# Designing a minibinder against a cyanobacterial DUF29 protein

A helical surface that mixes aromatic and aliphatic side chains with acids and bases poses a matching problem: a binder has to cover the nonpolar parts without burying charges that lack partners. The target here, a DUF29 domain-containing protein from Cyanophyceae, presented such a surface to a 65-residue minibinder.

Target sequence: MQSLKKVNLKDLYNEDYLAWYEVTLEQIKRKNITDLDLDSLKEVLENLVRDIKRSGESYLKQIIIHLLLIEYWDSEKINHRHWAAEITNFRDELETDMTNNLRKHLEKERENIYKKSVKYVLIKTGLNKKIFPNQCPYTLVQLLDDNWFPHNIDLTKFYP

Starting binder: MRPLTFAEYVAEFLEQRRRGGDDEDDDEFFREFLGAERAYIREQLREFRPLLREIFREFFGIDID

Co-folded model of the target and the binder:
Amino acid sequence: MQSLKKVNLKDLYNEDYLAWYEVTLEQIKRKNITDLDLDSLKEVLENLVRDIKRSGESYLKQIIIHLLLIEYWDSEKINHRHWAAEITNFRDELETDMTNNLRKHLEKERENIYKKSVKYVLIKTGLNKKIFPNQCPYTLVQLLDDNWFPHNIDLTKFYP
Amino acid sequence: MRPLTFAEYVAEFLEQRRRGGDDEDDDEFFREFLGAERAYIREQLREFRPLLREIFREFFGIDID
């Protein structure tokens, strides 16, 4: 039973998050486990983890999309330098926040992210679905390697 | 009021971009969107960090930054 006349901490979490946060922090500092709002703490942690994973997936998807454009959309070779620059940027951003747990998650999701990437590329380009491999042709190591690009790019032109 | 969810943060970002009259290509949109997403996540981690620090110290005996 909570204190008399007091709002339940779960209700406080939804009504006044700053107040909930300050009460929760004080409970932890005082080692007051009995009154700790574990359900709301769990929700905050789950949301953070979900957001981190979604962000990583979105970056990997952009890397895959641009690699597919470079490798399979040959009629647009004038754009290959632009797409290589985008890949470099997304790789740098993803590496900044990379952890062992995120890497494991991205490996687990790599094929699903590839399938979504192909859907986007098909809509963007109008290319025939049959030219794209059924499974992701890129390993996670290749996807995250700043120095790796498909064979149809001359890397010497990016690093004079 | 509780902190914005990711979906609410995204809605505010899209509203600001719409007001700016931006019609740039897909690549610039995704750079801005993903950058805003990362900034949102970093802010959430920074705000929650004192709670995480006390939890690890109290229950696991570990100091974290």

All the structures and effects described here were computed from models of the interface, and none was measured. Each design made one or two replacements in the incumbent, the best binder up to that point, and was compared with it. The starting binder could not be placed reliably on the target, so its residues had no assignable contacts.

## The binder's helices and loops

The first design made the replacement D27->P in the binder's second helix. It was disfavored by the calculation, and the placement stayed uncertain. Proline lacks a backbone amide hydrogen and may have disturbed the helix.

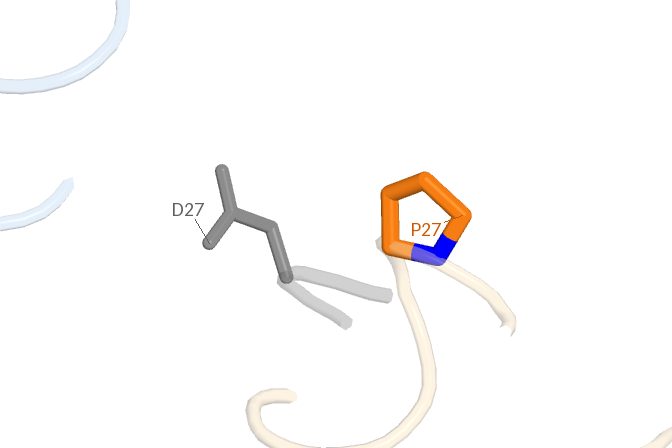
D27->P, with the old binder laid onto the new pose and no target residue near enough to draw; in the close-ups the old side chain is gray, the new one orange and target residues blue. Only one of the repeated predictions is pictured each time, with dashes for its possible hydrogen bonds; the discussion ignores those that don't recur across predictions.

D25->V, in a loop, was combined with I41->Q in the second helix. The pair came out behind in the prediction. No dependable pose emerged, and the effects of the two replacements could not be separated.

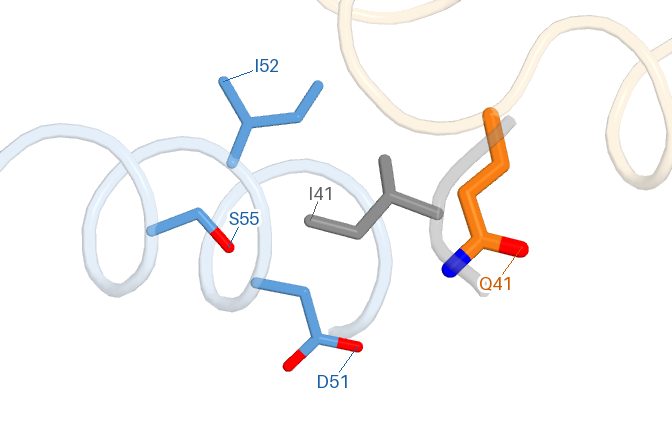
I41->Q, with target residues D51, I52 and S55.

R42->Y exchanged a positive charge on the second helix for an aromatic ring. This design was predicted to bind worse, and with its position on the target unresolved, no contact could explain why.

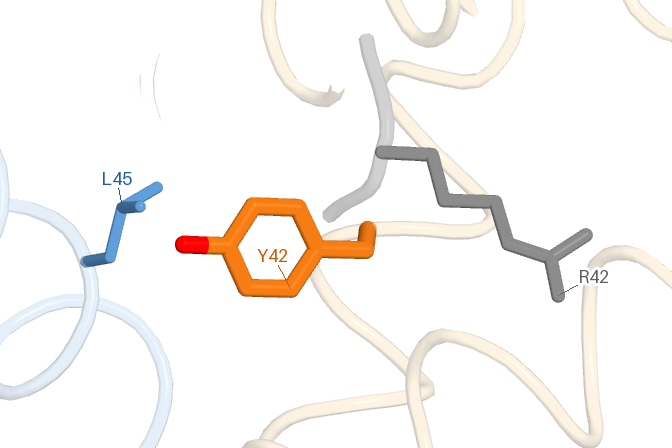
R42->Y, with the old binder laid onto the new pose and target L45 drawn.

Farther along that helix, I55->Q put a polar amide in place of a branched hydrocarbon. The modelled interaction got weaker, again without a settled pose. The loss of nonpolar surface was one possible cause.

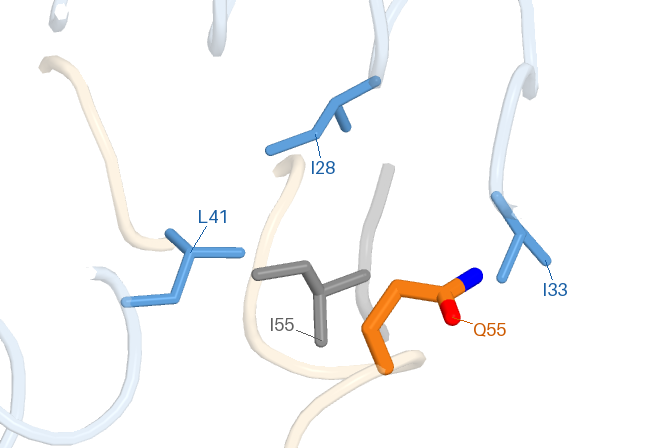
I55->Q, with target residues I28, I33 and L41.

M1->N changed the binder's N-terminal residue. The calculation disfavored it, leaving the placement uncertain and offering no structural explanation.

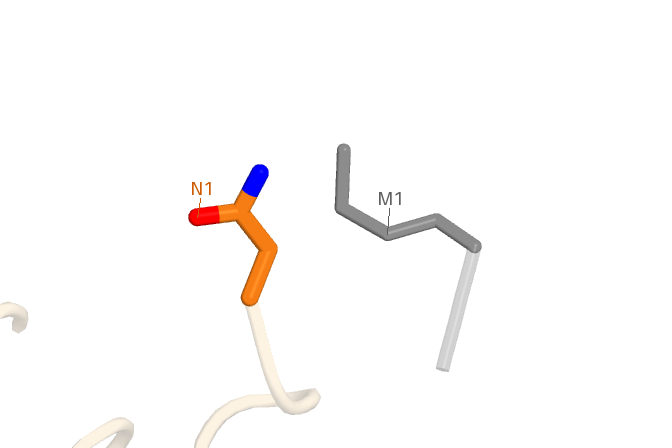
M1->N, with the old binder laid onto the new pose and no target residue within drawing range.

L34->K placed a positive charge at a nonpolar position in the second helix. It was expected to reduce affinity, and it too lacked a trustworthy pose. The starting binder remained the incumbent.

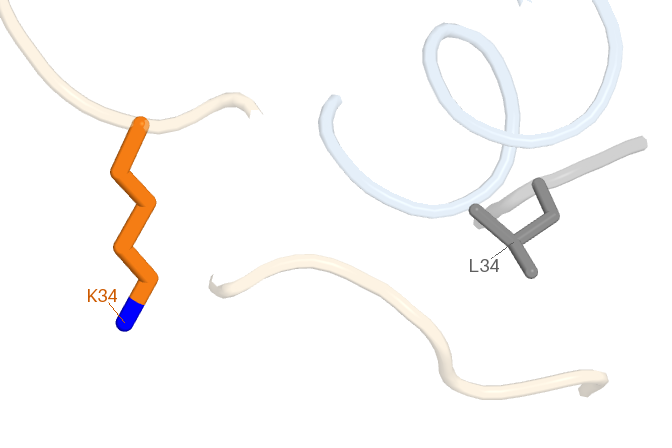
L34->K, with the old binder laid onto the new pose and no target residue close enough to show.

## Around target Y17, Y21 and E86

E47->F replaced an acid on the second helix with a phenyl ring. The design came out ahead in the prediction and became the incumbent. The binder now had a defined pose, with F47 resting against target Y17 and Y21 and its backbone hydrogen-bonded to Y21. A nonpolar ring probably suited these aromatic surfaces better than a carboxylate, which is costly to remove from water.

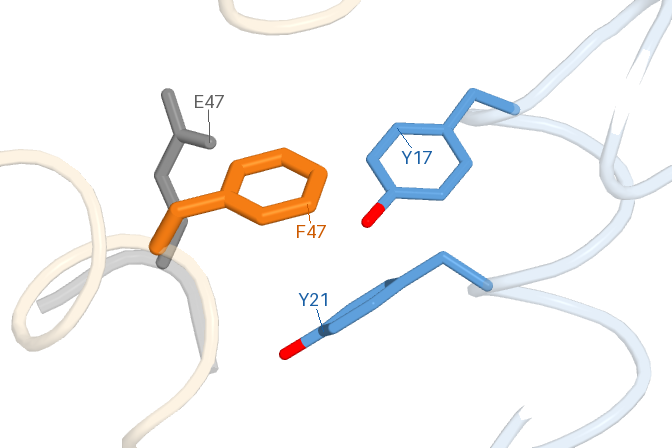
E47->F, with target residues Y17 and Y21.

In that pose, binder R31 formed a salt bridge with target E86. The replacement R31->P was predicted to bind worse, and the pose became unreliable. Proline both removed the charge and risked distorting the helix, so either could have been responsible.

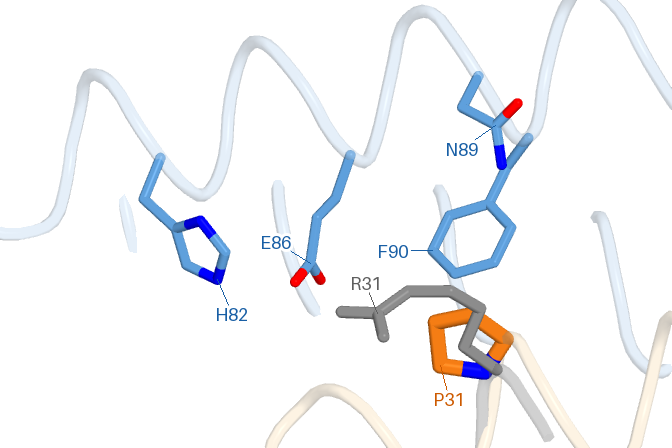
R31->P, with target residues H82, E86, N89 and F90.

F48->H altered a binder ring that lay against target Y17, Y21 and V44. The modelled interaction got stronger, and H48 was carried forward. The histidine hydrogen-bonded to target Y17 while touching Y21 and L48, suggesting that a ring with polar nitrogens could provide both packing and a partner for the tyrosine.

Other contacts shifted as well. Binder I55 reached target L41, while binder L51 lost target T24 and I28, and binder D26 lost its salt bridge to target K124. The new hydrogen bond may therefore have been only part of the explanation.

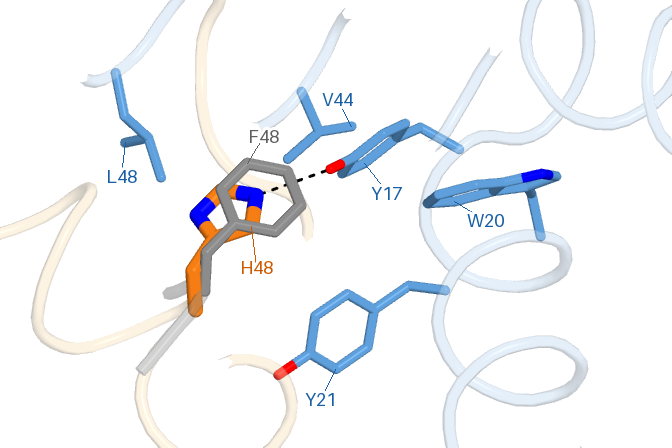
F48->H, with target residues Y17, W20, Y21, V44 and L48.

## Target D97 and the helix from L18 to K29

R42->I and E54->K came together. Binder R42 had formed a salt bridge with target D97, and binder E54 had lain along target L25, I28 and K29. The design fell far behind in the prediction and had no reliable pose. Losing the salt bridge and putting a lysine near target K29 were both plausible penalties, but neither was tested alone.

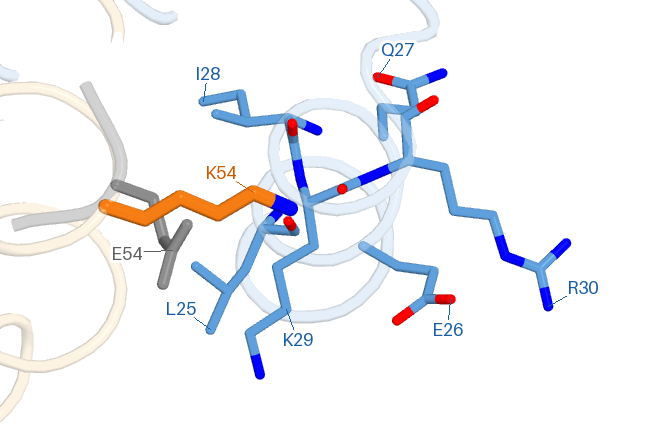
E54->K, laid onto the earlier design's pose, with target residues L25 through R30.

P50->K changed a proline in the binder's second helix that only grazed target Y21 and L25. It was predicted to bind much worse, and the placement became uncertain. Such light contacts did not explain so large an effect. The proline may have shaped the helix in a way that positioned its neighbors.

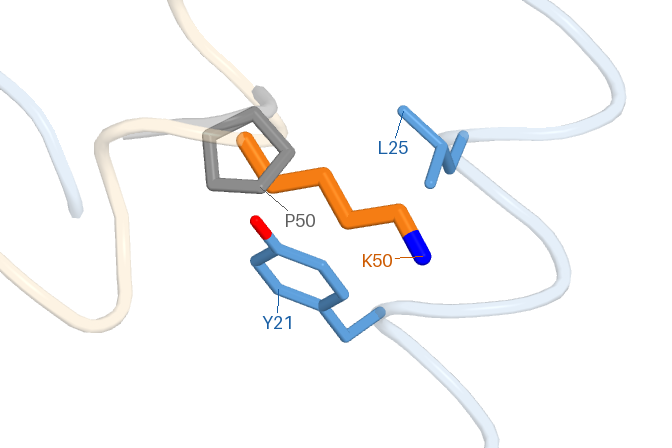
P50->K, with target residues Y21 and L25.

F47->E restored the original acid where the binder's ring had been touching target L18 and Y21, with a backbone hydrogen bond to Y21. The calculation strongly disfavored it, and the defined pose was lost. Because glutamate could in principle make the same backbone bond, the result pointed to the side chain as what held this region in place.

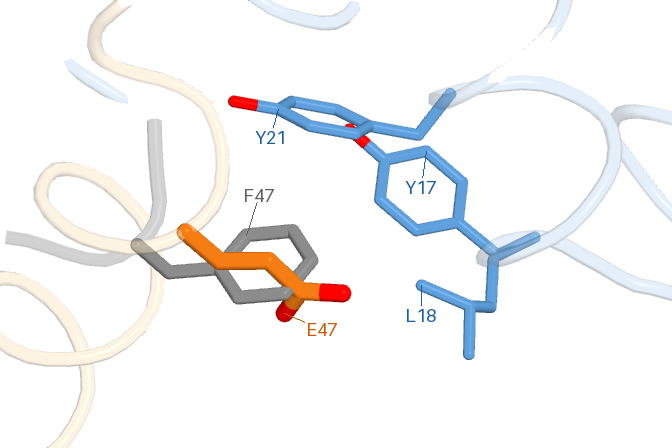
F47->E, laid onto the earlier design's pose, with target residues Y17, L18 and Y21.

The next design paired R31->H, at the salt bridge to target E86, with F47->Y, at the ring beside target L18 and Y21. The modelled interaction got much weaker, with no dependable placement. Histidine is shorter than arginine and mostly uncharged, while tyrosine adds a hydroxyl that needs room and a partner. Either might have done the damage, so tyrosine at position 47 could not be judged separately.

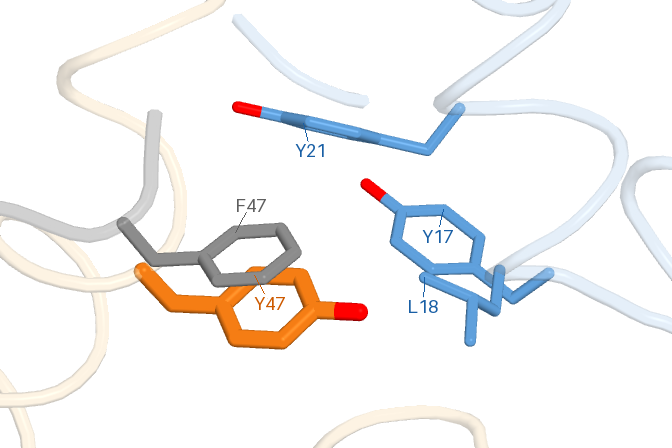
F47->Y, with target residues Y17, L18 and Y21.

## Target R54 to Y59 and the Y17 edge

F6->Y, in the binder's first helix, accompanied L34->V in the second. Binder F6 had touched target R54, and binder L34 had touched target S58, Y59 and F90, with a backbone hydrogen bond to Y59. The calculation favored the pair, and both were kept. Y6 still lay against target R54, whereas V34 retained only the packing with target S58 and Y59.

Nearby, binder R31 gained contact with target F90, and binder E37 hydrogen-bonded to target S58. Binder D27 formed a salt bridge with target K124, giving up hydrogen bonds to target H66 and H82 but also moving away from the like charge of target E86. The smaller valine may have let the helix settle into a better charge arrangement, although the credit could not be divided between the replacements.

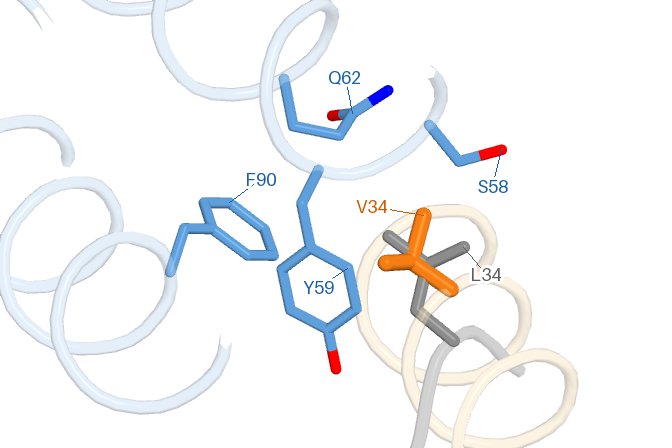
L34->V, with target residues S58, Y59, Q62 and F90.

R2->Q changed a residue in the binder's N-terminal loop that leaned on target Y17. It was expected to reduce affinity. Glutamine still touched Y17, so the contacts gave no clear reason, though arginine's charge or longer reach may have been useful beside the ring.

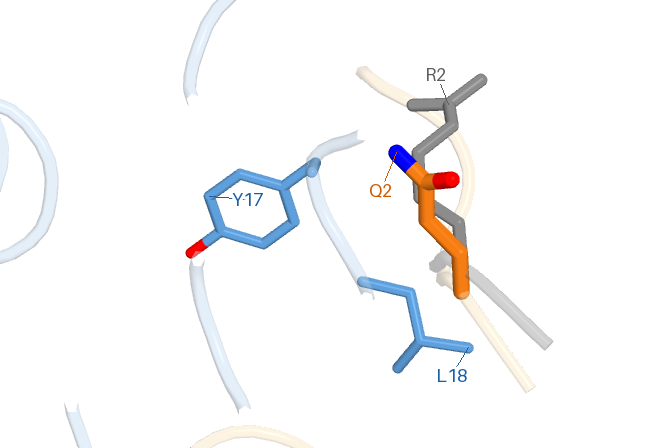
R2->Q, with target residues Y17 and L18.

Y6->F and F47->E returned both positions to their starting residues. Binder Y6 had contacted target R54, and binder F47 had contacted target Y17, L18 and Y21, including the backbone bond to Y21. The design came out far behind in the prediction and could not be placed reliably. F47->E alone had done the same to an earlier incumbent, making it the likely cause and leaving the value of the Y6 hydroxyl unresolved.

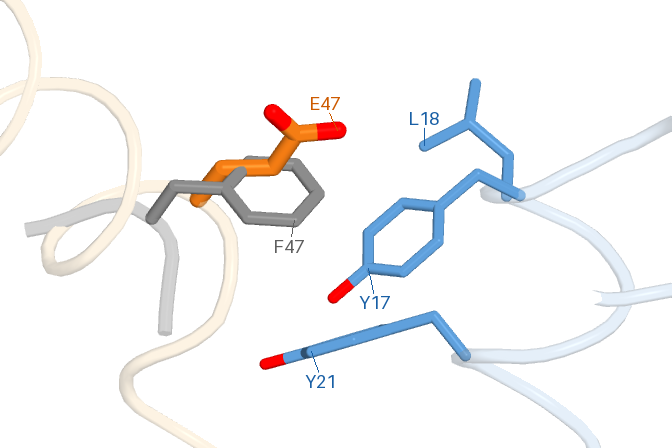
F47->E, laid onto the earlier design's pose, with target residues Y17, L18 and Y21.

## Target D51, Y120 and S58

I41->A shortened a binder side chain that sat against target D51 and I52. This design was predicted to bind better and took over as the incumbent. A41 touched only target D51, and neighboring binder Y40 now reached D51 too. A small side chain may have relieved crowding beside the aspartate and allowed a closer fit. The earlier glutamine here was no test of that idea, since it came with another replacement in a binder that had no settled pose.

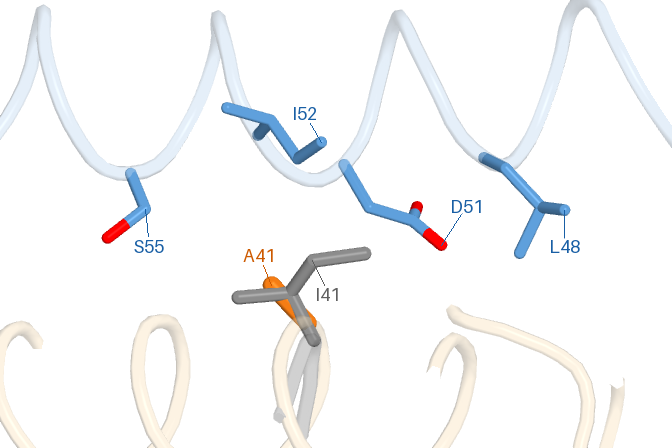
I41->A, with target residues L48, D51, I52 and S55.

F30->N replaced a binder ring lying against target Y120 with a small amide. Predicted binding was essentially unchanged, so the incumbent kept F30. N30 hydrogen-bonded to target Y120, while binder R31 lost its contact with target F90. The polar gain apparently about balanced the lost packing.

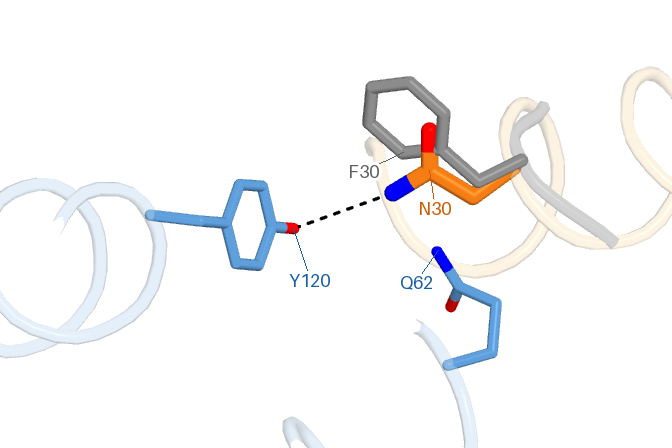
F30->N, with target residues Q62 and Y120.

E37->A removed the binder carboxylate that hydrogen-bonded to target S58. It was expected to reduce affinity sharply, and the pose was no longer reliable. The hydrogen bond probably helped locate the helix, though the loss of negative charge near target R54 could also have mattered.

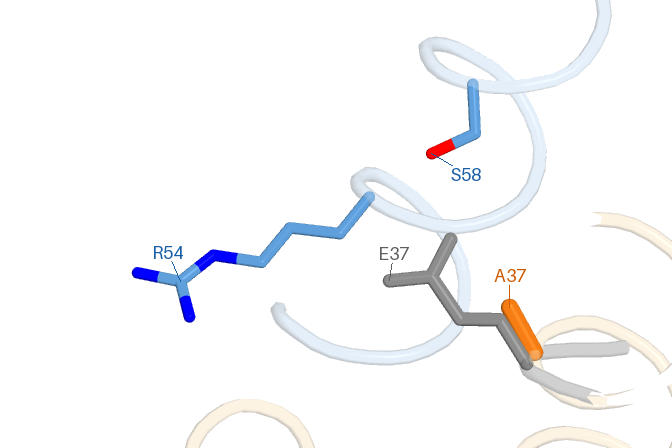
E37->A, with target residues R54 and S58.

## The assembled interface

The best design overall carried F6->Y, L34->V, I41->A, E47->F and F48->H. It came out far ahead of the starting binder in the prediction and had a confidently modelled interface, formed mostly by its second helix.

Final binder: MRPLTYAEYVAEFLEQRRRGGDDEDDDEFFREFVGAERAYAREQLRFHRPLLREIFREFFGIDID

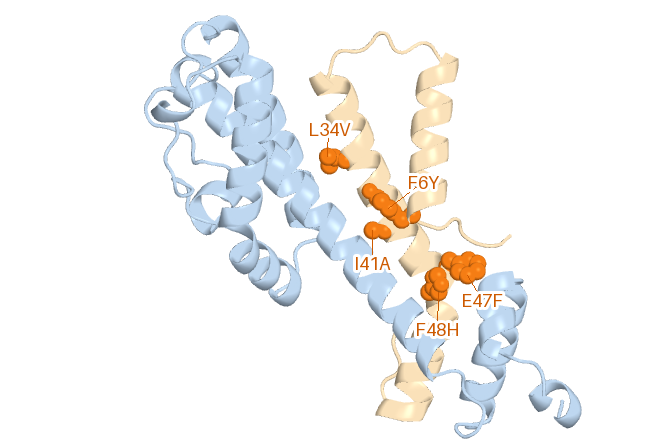
The whole final complex, with the target in pale blue, the binder in pale orange and side chains that differ from the start as orange spheres.

## What the predictions favored for this target

The clearest preference was for a nonpolar ring at binder position 47, against target L18 and Y21. Phenylalanine established the pose, and every return to glutamate lost it. At binder position 48, the predictions favored histidine, which could both pack and hydrogen-bond to target Y17. Binder L51, L52, I55 and F59 extended the nonpolar face across target L25, I28, I33, L41 and L48, though none was varied once the pose was defined.

Toward the middle of the helix, the predictions favored small side chains: alanine at binder position 41 beside target D51 and, less certainly, valine at 34 beside target S58 and Y59, which arrived together with tyrosine at 6. Binder position 30 accepted either a ring or an amide against target Y120.

Among the polar contacts, glutamate at binder position 37, facing target S58, had the most direct support. The model also paired binder R31 with target E86, binder R38 and R42 with target D97, binder D27 with target K124, and binder E58 with target K31, although no replacement cleanly isolated the worth of those salt bridges.

The predictions argued against an acid at binder position 47, alanine at 37, glutamine at 2, and proline at 27 or 31. They also argued against exchanging the existing P50 for lysine, a reminder that a residue with little direct contact could still matter greatly to the modelled complex.